Side-chain replacements in an antibody Fv against a polymerase nucleotidyl transferase domain-containing protein

The target is a polymerase nucleotidyl transferase domain-containing protein, or one domain of it: MKEIKEITKKDVQDAEIYLYGSVVEGDYSIGLSDIDVAIVSDVFEDRNRKLEFFGKITKKFFDSPFEFHILTKKEWKMSKRFIRKYRRLDLIT

The starting Fv has heavy (H:) and light (L:) chains, each numbered sequentially: VH: EVQLVQSGAEVKKPGSSVKVSCKASGGSSNRRAKSWVRQAPGQGLEWMGGILPIFGTTNYAQKFQGRVTITADESTSTAYMELSSLRSEDTAVYYCARLMATGRSSSGSWGQGTLVTVSS VL: NFMLTQPHSVSESPGKTVTISCTRSSGNIKYYGVYWYQQRPGSAPTTVIYRNTKRASGVPDRFSGSIDSSSNSASLTISGLKTEDEADYYCQSSLASFYYYVFGGGTKLTVL

This is the structural model for those sequences.
């Protein structure tokens, strides 16, 4: 958890980091154990920045319970109708 | 785990369209990506496109761009694939599947397949 | 865009070991991930290996996946080969952040 924040903020200082998925949302009808992680910044409107960042984060966490979604703010806003509960990982400071 | 149940086999004429449905059951929702993969007789698996409704995202393989439309109805947990301007080469079994890129999920899910036959 | 290349066919005798390769044309195969699917005639594919090396639930431990970063390739290895392993095998990888997927051409495994 802290490592995700550290790696992300070092590369993309303005990124917002959200946790969601069946475990976080309390969906007890699913056997899935993955934790969805949305990393949100308009820096990711640039396809090359998105691919570069994805490579960094998966290199560190490729054998982990996390599923990463590298998104723009517009893409994250679209999710509000589908995500009932999420937690903000990135803290001020 | 998620079960994906597809609509039944179809016989179509060249130039027409087909719309195949894929319903998620077992408590899953349309919040996960759904892909459509086809397999012509004796051929390999070919990814056609997919939808991730949670972010408003669709993406299509270049080969099918302009002929395929993938949609989802979150109220029924159902995804749809519509293929237009059918040709005999489009005769195939069409699968819906949850294909994973990352994460710890032990397995993706595949529908049972839908045979679409395009003949005169 | 990228491609995954598999041998068209492989064959081996029961009890022996076979290895099926999958080479990715661009992007680091280790960090985009590789999935392996088994498809028996007349059936839908089923997952054998996920995330490069992990066996799907119910898959025997004689199935294993590996990555060779230097050749940008993955391998599916089946030891103690049984006649029931005769199937088509597909590797799959992605551009995960774009939800774009590619299958290898498939490998027909014959058990003689």
């Amino acid at each position: 958890m802290k490592e995700i924040k550290e790696i992300t903020k070092k590369d993309v200082q303005d990124a917002e980091i959200y946790l969601y998925g069946s475990v976080v949302e309390g969906d007890y009808s699913i056997g899935l154990s993955d934790i969805d992680v949305a990393i949100v910044s308009d820096v990711f409107e640039d396809r090359n920045r998105k691919l570069e960042f994805f490579g960094k984060i998966t290199k560190k966490f490729f054998d982990s319970p996390f599923e990463f979604h590298i998104l723009t703010k517009k893409e994250w806003k679209m999710s509000k109708r589908f995500i009932r509960k999420y937690r903000r990982l990135d803290l001020i400071t | 785990e998620v079960q994906l149940v597809q609509s039944g086999a179809e016989v179509k004429k060249p130039g027409s369209s087909v719309k195949v449905s894929c319903k998620a059951s077992g408590g899953s929702s349309n919040r996960r990506a759904k892909s459509w993969v086809r397999q012509a007789p004796g051929q390999g698996l070919e990814w056609m496109g997919g939808i991730l409704p949670i972010f408003g995202t669709t993406n299509y393989a270049q080969k099918f761009q302009g002929r395929v439309t993938i949609t989802a109805d979150e109220s029924t947990s159902t995804a749809y694939m519509e293929l237009s301007s059918l040709r005999s080469e489009d005769t195939a079994v069409y699968y819906c599947a949850r294909l994973m890129a990352t994460g710890r999920s032990s397995s993706g899910s595949w529908g049972q397949g839908t045979l679409v036959t395009v003949s005169s | 865009n990228f491609m995954l290349t598999q041998p068209h066919s492989v064959s081996e005798s029961p009890g022996k070991t076979v290895t099926i390769s999958c080479t990715r044309s661009s992007g680091n195969i280790k960090y985009y991930g590789v999935y392996w699917y088994q498809q028996r005639p007349g059936s839908a594919p089923t997952t054998v290996i996920y995330r490069n090396t992990k066996r799907a639930s119910g898959v025997p431990d004689r199935f294993s996946g590996s990555i060779d970063s230097s050749s940008n390739s993955a391998s599916l290895t089946i030891s103690g080969l049984k006649t029931e392993d005769e199937a088509d095998y597909y590797c799959q990888s992605s551009l995960a952040s774009f939800y774009y997927y590619v299958f290898g051409g498939g490998t027909k495994l014959t058990v003689l």

None of these binders has been made or tested, so all structures and binding effects are predictions.

Introducing H:Phe55Lys and H:Gly103His in the first step is predicted to lower binding. H:Phe55, in CDR-H2, rests against the target's His69, Leu71, Trp76 and Ser79, whereas H:Gly103, in CDR-H3, only grazes its Ser64 and Phe66. The variant cannot be placed reliably. A charged lysine probably suits the largely nonpolar patch less well than an aromatic ring, although the histidine may contribute. The starting design is kept.

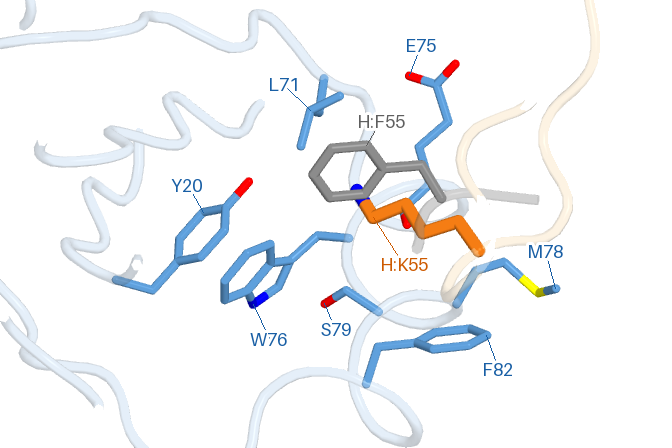
H:Phe55Lys is laid onto the earlier pose near target Leu71, Trp76 and Ser79, with the old side chain gray, the new one orange and target residues blue. Each close-up shows one of several predicted models, with close polar atoms joined by dashes; the text follows the consensus of the predictions, so the two can differ.

Our calculations indicate that H:Arg32Asn with L:Leu95Glu disfavors complex formation. The CDR-H1 arginine lies at the edge of target Glu67, and the CDR-L3 leucine at the edge of target Arg47. Losing a positive charge near a glutamate could matter, but such marginal contacts explain little, and the new pose is uncertain.

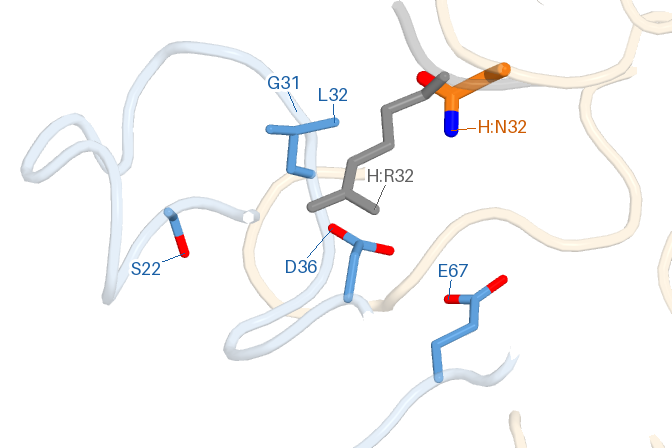
H:Arg32Asn is shown with target Leu32, Asp36 and Glu67.

For H:Gly56Met with H:Gly103Asn, the computed verdict is improved binding. In CDR-H2, methionine lies against target Met78, which glycine scarcely reached, while the CDR-H3 asparagine only brushes target Pro65 and Glu67. H:Pro53 gains a backbone hydrogen bond to target Arg81 and H:Phe55 reaches target Glu75, although L:Lys54 loses its salt bridge to target Asp63 and L:Phe98 leaves target Lys50. Added packing or stiffer loops could explain the gain. Both replacements enter the best design so far.

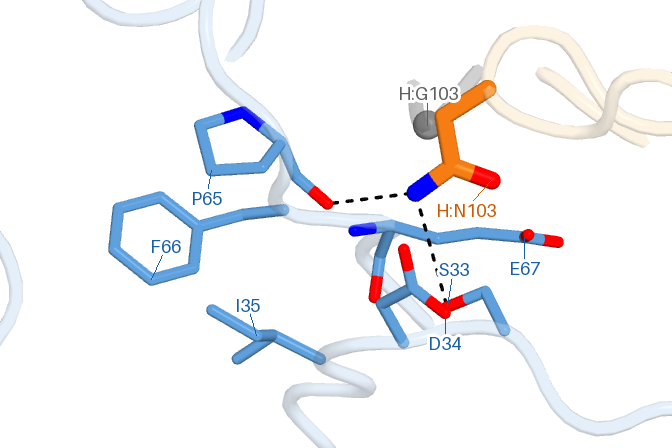
H:Gly103Asn is shown with target Pro65, Phe66 and Glu67.

Introducing L:Arg51Phe, L:Ala96Tyr and L:Tyr99Phe is expected to lower binding sharply. L:Arg51, in CDR-L2, donates a hydrogen bond to the backbone of target Phe62, which a phenyl ring cannot do. In CDR-L3, L:Ala96 meets target Phe54, where tyrosine may be too large, and L:Tyr99 meets target Lys50 and Leu51. No dependable pose emerges to separate these effects.

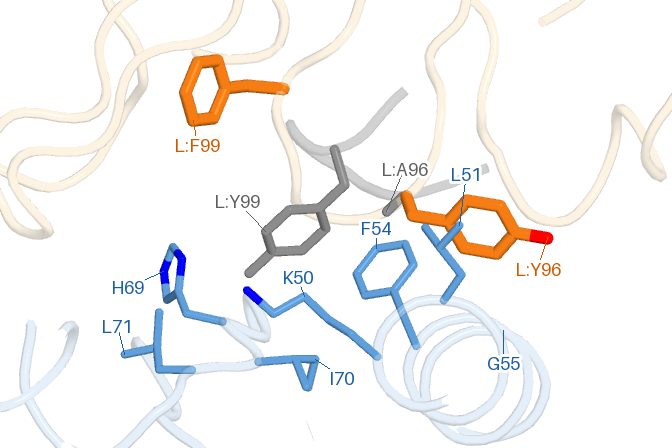
L:Ala96Tyr and L:Tyr99Phe are shown with target Lys50, Leu51 and Phe54.

The calculations indicate that H:Arg31Glu with L:Tyr99Phe strongly disfavors the complex. H:Arg31, in CDR-H1, lies against target Phe82, and glutamate reverses its charge beside that ring. L:Tyr99 again loses its hydroxyl near target Lys50 and Leu51. Either change could be responsible, and the new contacts are unresolved.

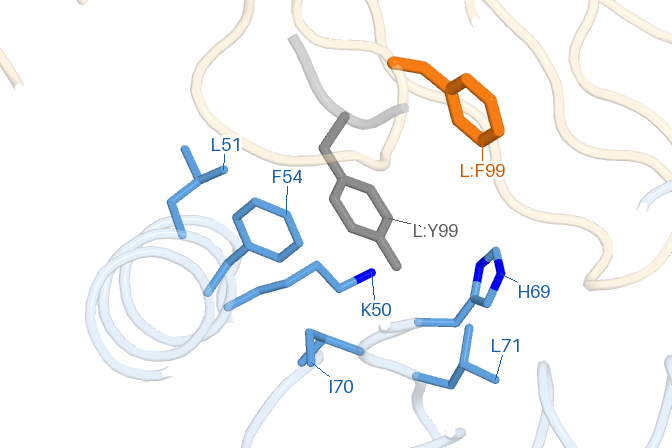
L:Tyr99Phe is laid onto the earlier pose near target Lys50, Leu51 and His69.

For H:Asn103Arg alone, the predicted verdict is improved binding. Where asparagine only skirted target Pro65 and Glu67, the longer arginine hydrogen-bonds to the backbone of target Phe62, suggesting that this CDR-H3 site rewards a donor with reach. L:Tyr100 also gains packing against target Arg47 and Leu51, with a hydrogen bond to the former. This becomes the best design so far.

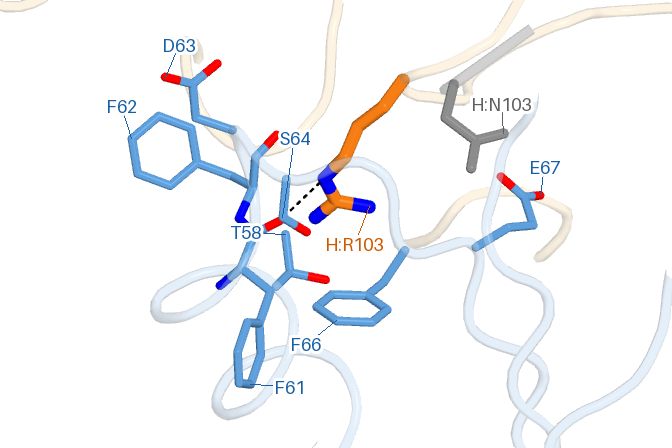
H:Asn103Arg is shown with target Phe62, Ser64 and Glu67.

Introducing L:Ala96Ser is predicted to weaken binding. Both side chains touch target Phe54, but a polar hydroxyl is presumably a poorer neighbor for that ring. Elsewhere, L:Tyr31 gains a backbone hydrogen bond to target Thr58, while H:Phe55 loses contact with target Glu75 and L:Tyr100 with target Leu51. Alanine is retained.

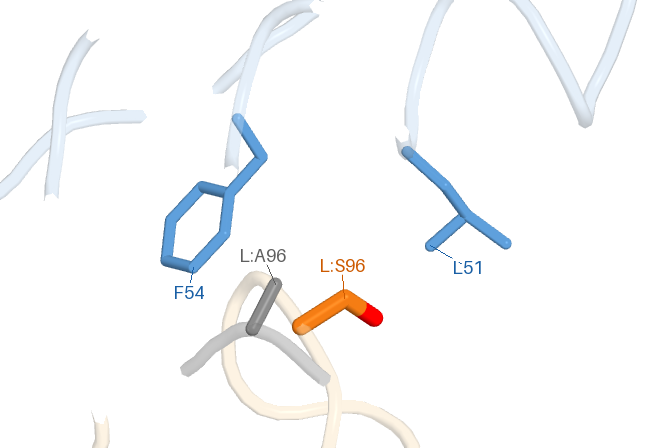
L:Ala96Ser is shown with target Leu51 and Phe54.

By our calculations, the CDR-L3 replacements L:Leu95Glu, L:Ser97Gly and L:Tyr99Thr strongly disfavor complex formation. L:Glu95 trades leucine's packing against target Leu51 for a salt bridge with target Arg47, and L:Gly97, like the serine, makes little contact. L:Thr99 finds no stable partner, whereas tyrosine covered target Lys50 and Phe54. L:Lys54 regains its salt bridge, but H:Phe55 and H:Thr57 disengage from target Glu75, and L:Tyr100 loses its hydrogen bond. The new charge pairs apparently cannot repay these losses.

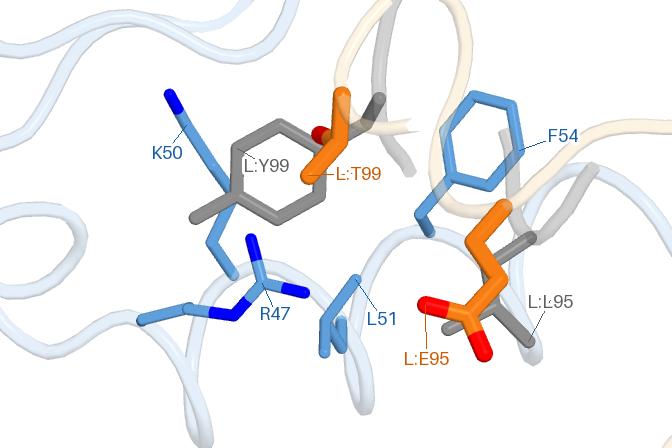
L:Tyr99Thr and L:Leu95Glu are shown with target Arg47, Lys50, Leu51 and Phe54.

For H:Arg31Trp, H:Thr57Asn and L:Lys30Ile, the modelled verdict is much worse binding. This step alters the arginine against target Phe82, the CDR-H2 threonine that hydrogen-bonds to target Glu75, and a CDR-L1 lysine just within reach of target Phe62. The resulting geometry is uncertain. Another setback involving H:Arg31 suggests that it matters, without isolating it.

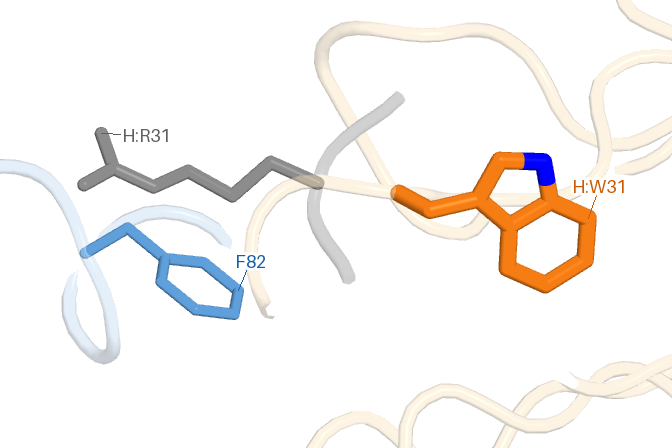
H:Arg31Trp is laid onto the earlier pose beside target Phe82.

Introducing H:Pro53Trp, H:Phe55Asn and L:Lys30Met is expected to reduce binding greatly. The proline's backbone bonds to target Arg81, and the phenylalanine sits among target His69, Leu71, Glu75, Trp76 and Ser79, while the lysine is peripheral. Although the variant has no trustworthy pose, a reshaped CDR-H2 deprived of its aromatic ring is a plausible cause.

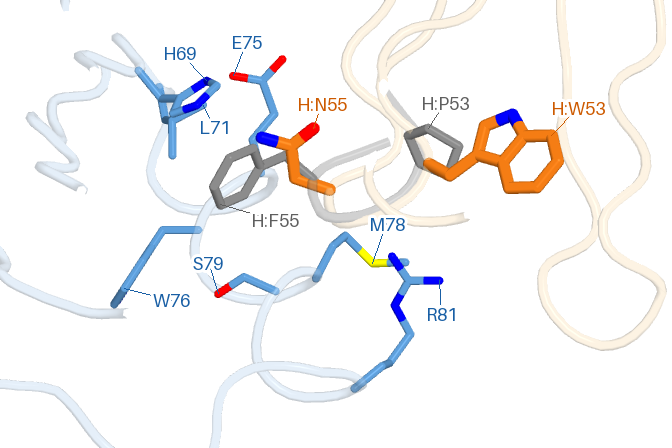
H:Phe55Asn and H:Pro53Trp are laid onto the earlier pose near target Leu71, Trp76 and Arg81.

Our calculations indicate that H:Met56Gly, H:Thr57Ile and H:Arg104Glu together favor complex formation. Glycine gives up most of the contact with target Met78, and isoleucine packs against target Glu75 in place of threonine's hydrogen bond. In CDR-H3, arginine only skimmed target Leu32, Ser33 and Asp34, and glutamate only skims target Gly31.

These local changes hardly explain the gain, which may come from an accompanying shift in pose. H:Arg32 now meets target Leu32, L:Tyr32 meets target Phe54 and L:Ser97 meets target Ile70, while L:Tyr99 leaves target Lys50 and L:Tyr100 leaves target Arg47. All three replacements pass into the best design so far.

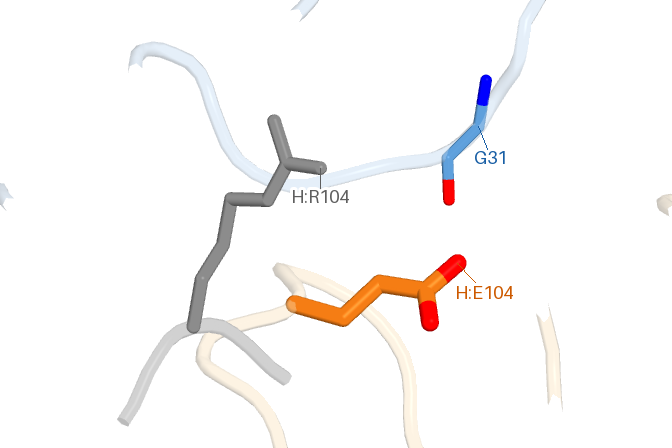
H:Arg104Glu is shown near target Gly31, with the old binder laid onto the new pose.

For H:Phe55Thr with L:Tyr32Trp, the computed verdict is far weaker binding. Threonine is probably too small to cover the patch around target Leu71 and Trp76. In CDR-L1, tryptophan may crowd the place where tyrosine fits against target Leu51 and Phe54. Neither idea can be checked, because the variant's placement is unreliable.

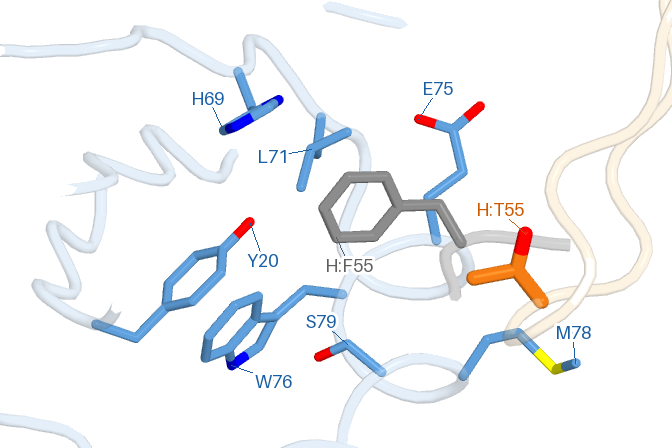
H:Phe55Thr is laid onto the earlier pose near target His69, Leu71 and Trp76.

Introducing H:Ile54Tyr and H:Phe55Val is predicted to lower binding steeply. H:Ile54 nestles against target Ser79, Phe82 and Ile83 and shares a backbone-to-backbone hydrogen bond with that serine. The new contacts cannot be assigned, but a bulky tyrosine could disturb this close approach, and valine, though nonpolar, offers much less surface than phenylalanine.

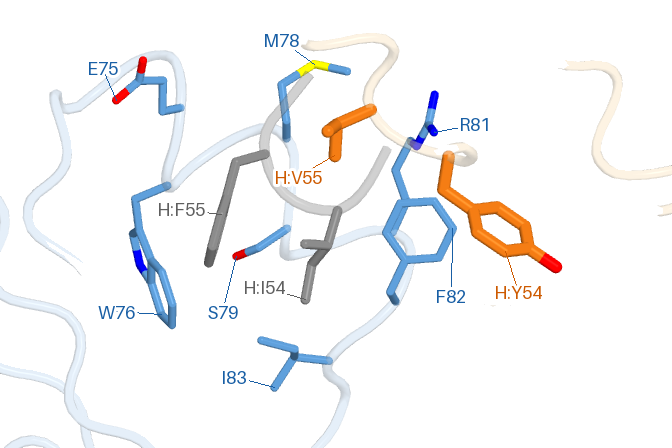
H:Ile54Tyr and H:Phe55Val are laid onto the earlier pose near target Trp76, Ser79, Phe82 and Ile83.

In our calculations, H:Ile57His with L:Phe98Glu heavily disfavors the complex. The isoleucine contacts target Glu75, and the CDR-L3 phenylalanine lies across target Arg47, Lys50 and Leu51. Glutamate might seem a match for those basic residues, yet no convincing pose results. Their aliphatic stems may be better served by a ring, though the histidine could also be costly.

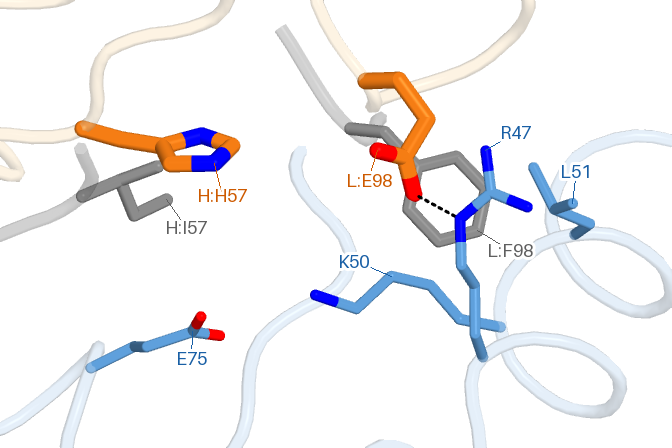
L:Phe98Glu and H:Ile57His are shown with target Arg47, Lys50, Leu51 and Glu75.

For H:Pro53Asp, L:Arg51Lys and L:Tyr99Phe, the predicted verdict is greatly worsened binding. By this step the proline only borders target Arg81 and Phe82, and the arginine only borders target Phe62 and Glu67. L:Tyr99, however, hydrogen-bonds to target His69. Loss of its hydroxyl, or of proline's restraint on CDR-H2, may explain why the variant lacks a well-defined pose.

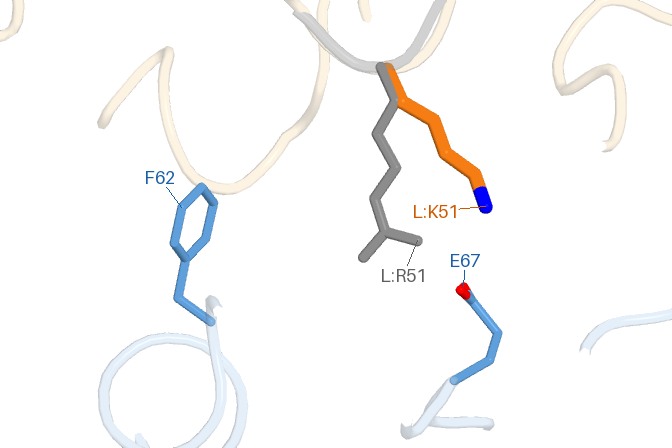
L:Arg51Lys is laid onto the earlier pose near target Phe62 and Glu67.

Introducing H:Thr102Arg, L:Tyr31Asp and L:Arg51Tyr is expected to weaken binding severely. L:Tyr31, in CDR-L1, spreads over target Thr58, Lys59 and Phe62, a surface that a short, charged aspartate is unlikely to cover. H:Thr102, in CDR-H3, and L:Arg51 make only glancing contacts around target Glu67, but their replacements may fit poorly too. The variant's orientation remains in doubt.

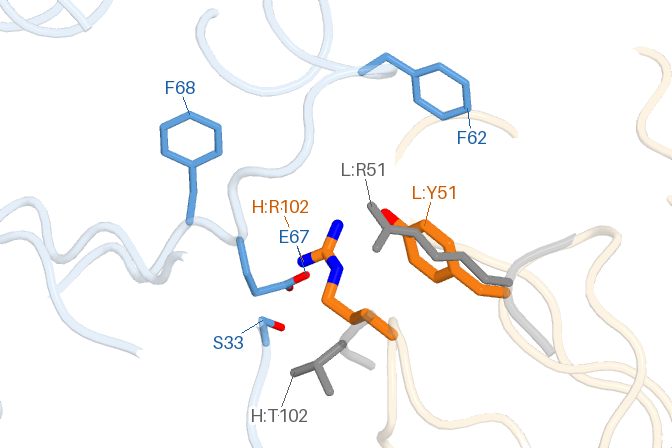
H:Thr102Arg and L:Arg51Tyr are laid onto the earlier pose near target Ser33, Phe62 and Glu67.

The best design overall comes from the eleventh step and differs from the start by H:Thr57Ile, H:Gly103Arg and H:Arg104Glu. It is predicted to bind far better than the start, with moderate confidence in its modelled interface. Its sequence is: VH: EVQLVQSGAEVKKPGSSVKVSCKASGGSSNRRAKSWVRQAPGQGLEWMGGILPIFGITNYAQKFQGRVTITADESTSTAYMELSSLRSEDTAVYYCARLMATRESSSGSWGQGTLVTVSS VL: NFMLTQPHSVSESPGKTVTISCTRSSGNIKYYGVYWYQQRPGSAPTTVIYRNTKRASGVPDRFSGSIDSSSNSASLTISGLKTEDEADYYCQSSLASFYYYVFGGGTKLTVL

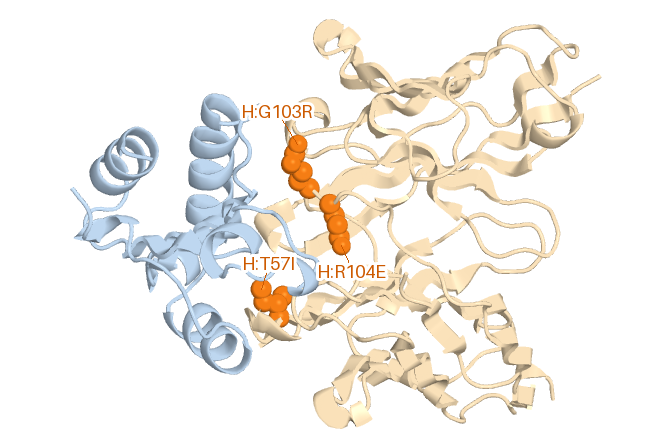
The final complex is shown with the target pale blue, the binder pale orange and the side chains that differ from the start as orange spheres.

The predictions favor a binder that covers two largely helical surfaces of this target with nonpolar side chains. On one, aromatic H:Phe55 lies against target Leu71 and Trp76, branched H:Ile54 against target Ser79, Phe82 and Ile83, and H:Ile57 against target Glu75. On the other, the rings of L:Tyr31, L:Tyr32 and L:Phe98 span the target from Arg47 to Phe62, with a small, nonpolar L:Ala96 beside target Phe54. Polar contacts complete the final model, in which H:Arg31 pairs with target Glu25, framework H:Glu74 pairs with target Arg81, and L:Tyr99 hydrogen-bonds to target His69.

Only the preferences for arginine over asparagine at H:103 and alanine over serine at L:96 rest on single replacements, and the arginine's hydrogen bond is not evident in the final pose. The combined steps argue, less specifically, against shrinking H:Phe55, replacing H:Arg31, removing the hydroxyl of L:Tyr99, or exchanging the light chain's nonpolar contacts for acidic side chains, even where a salt bridge can form.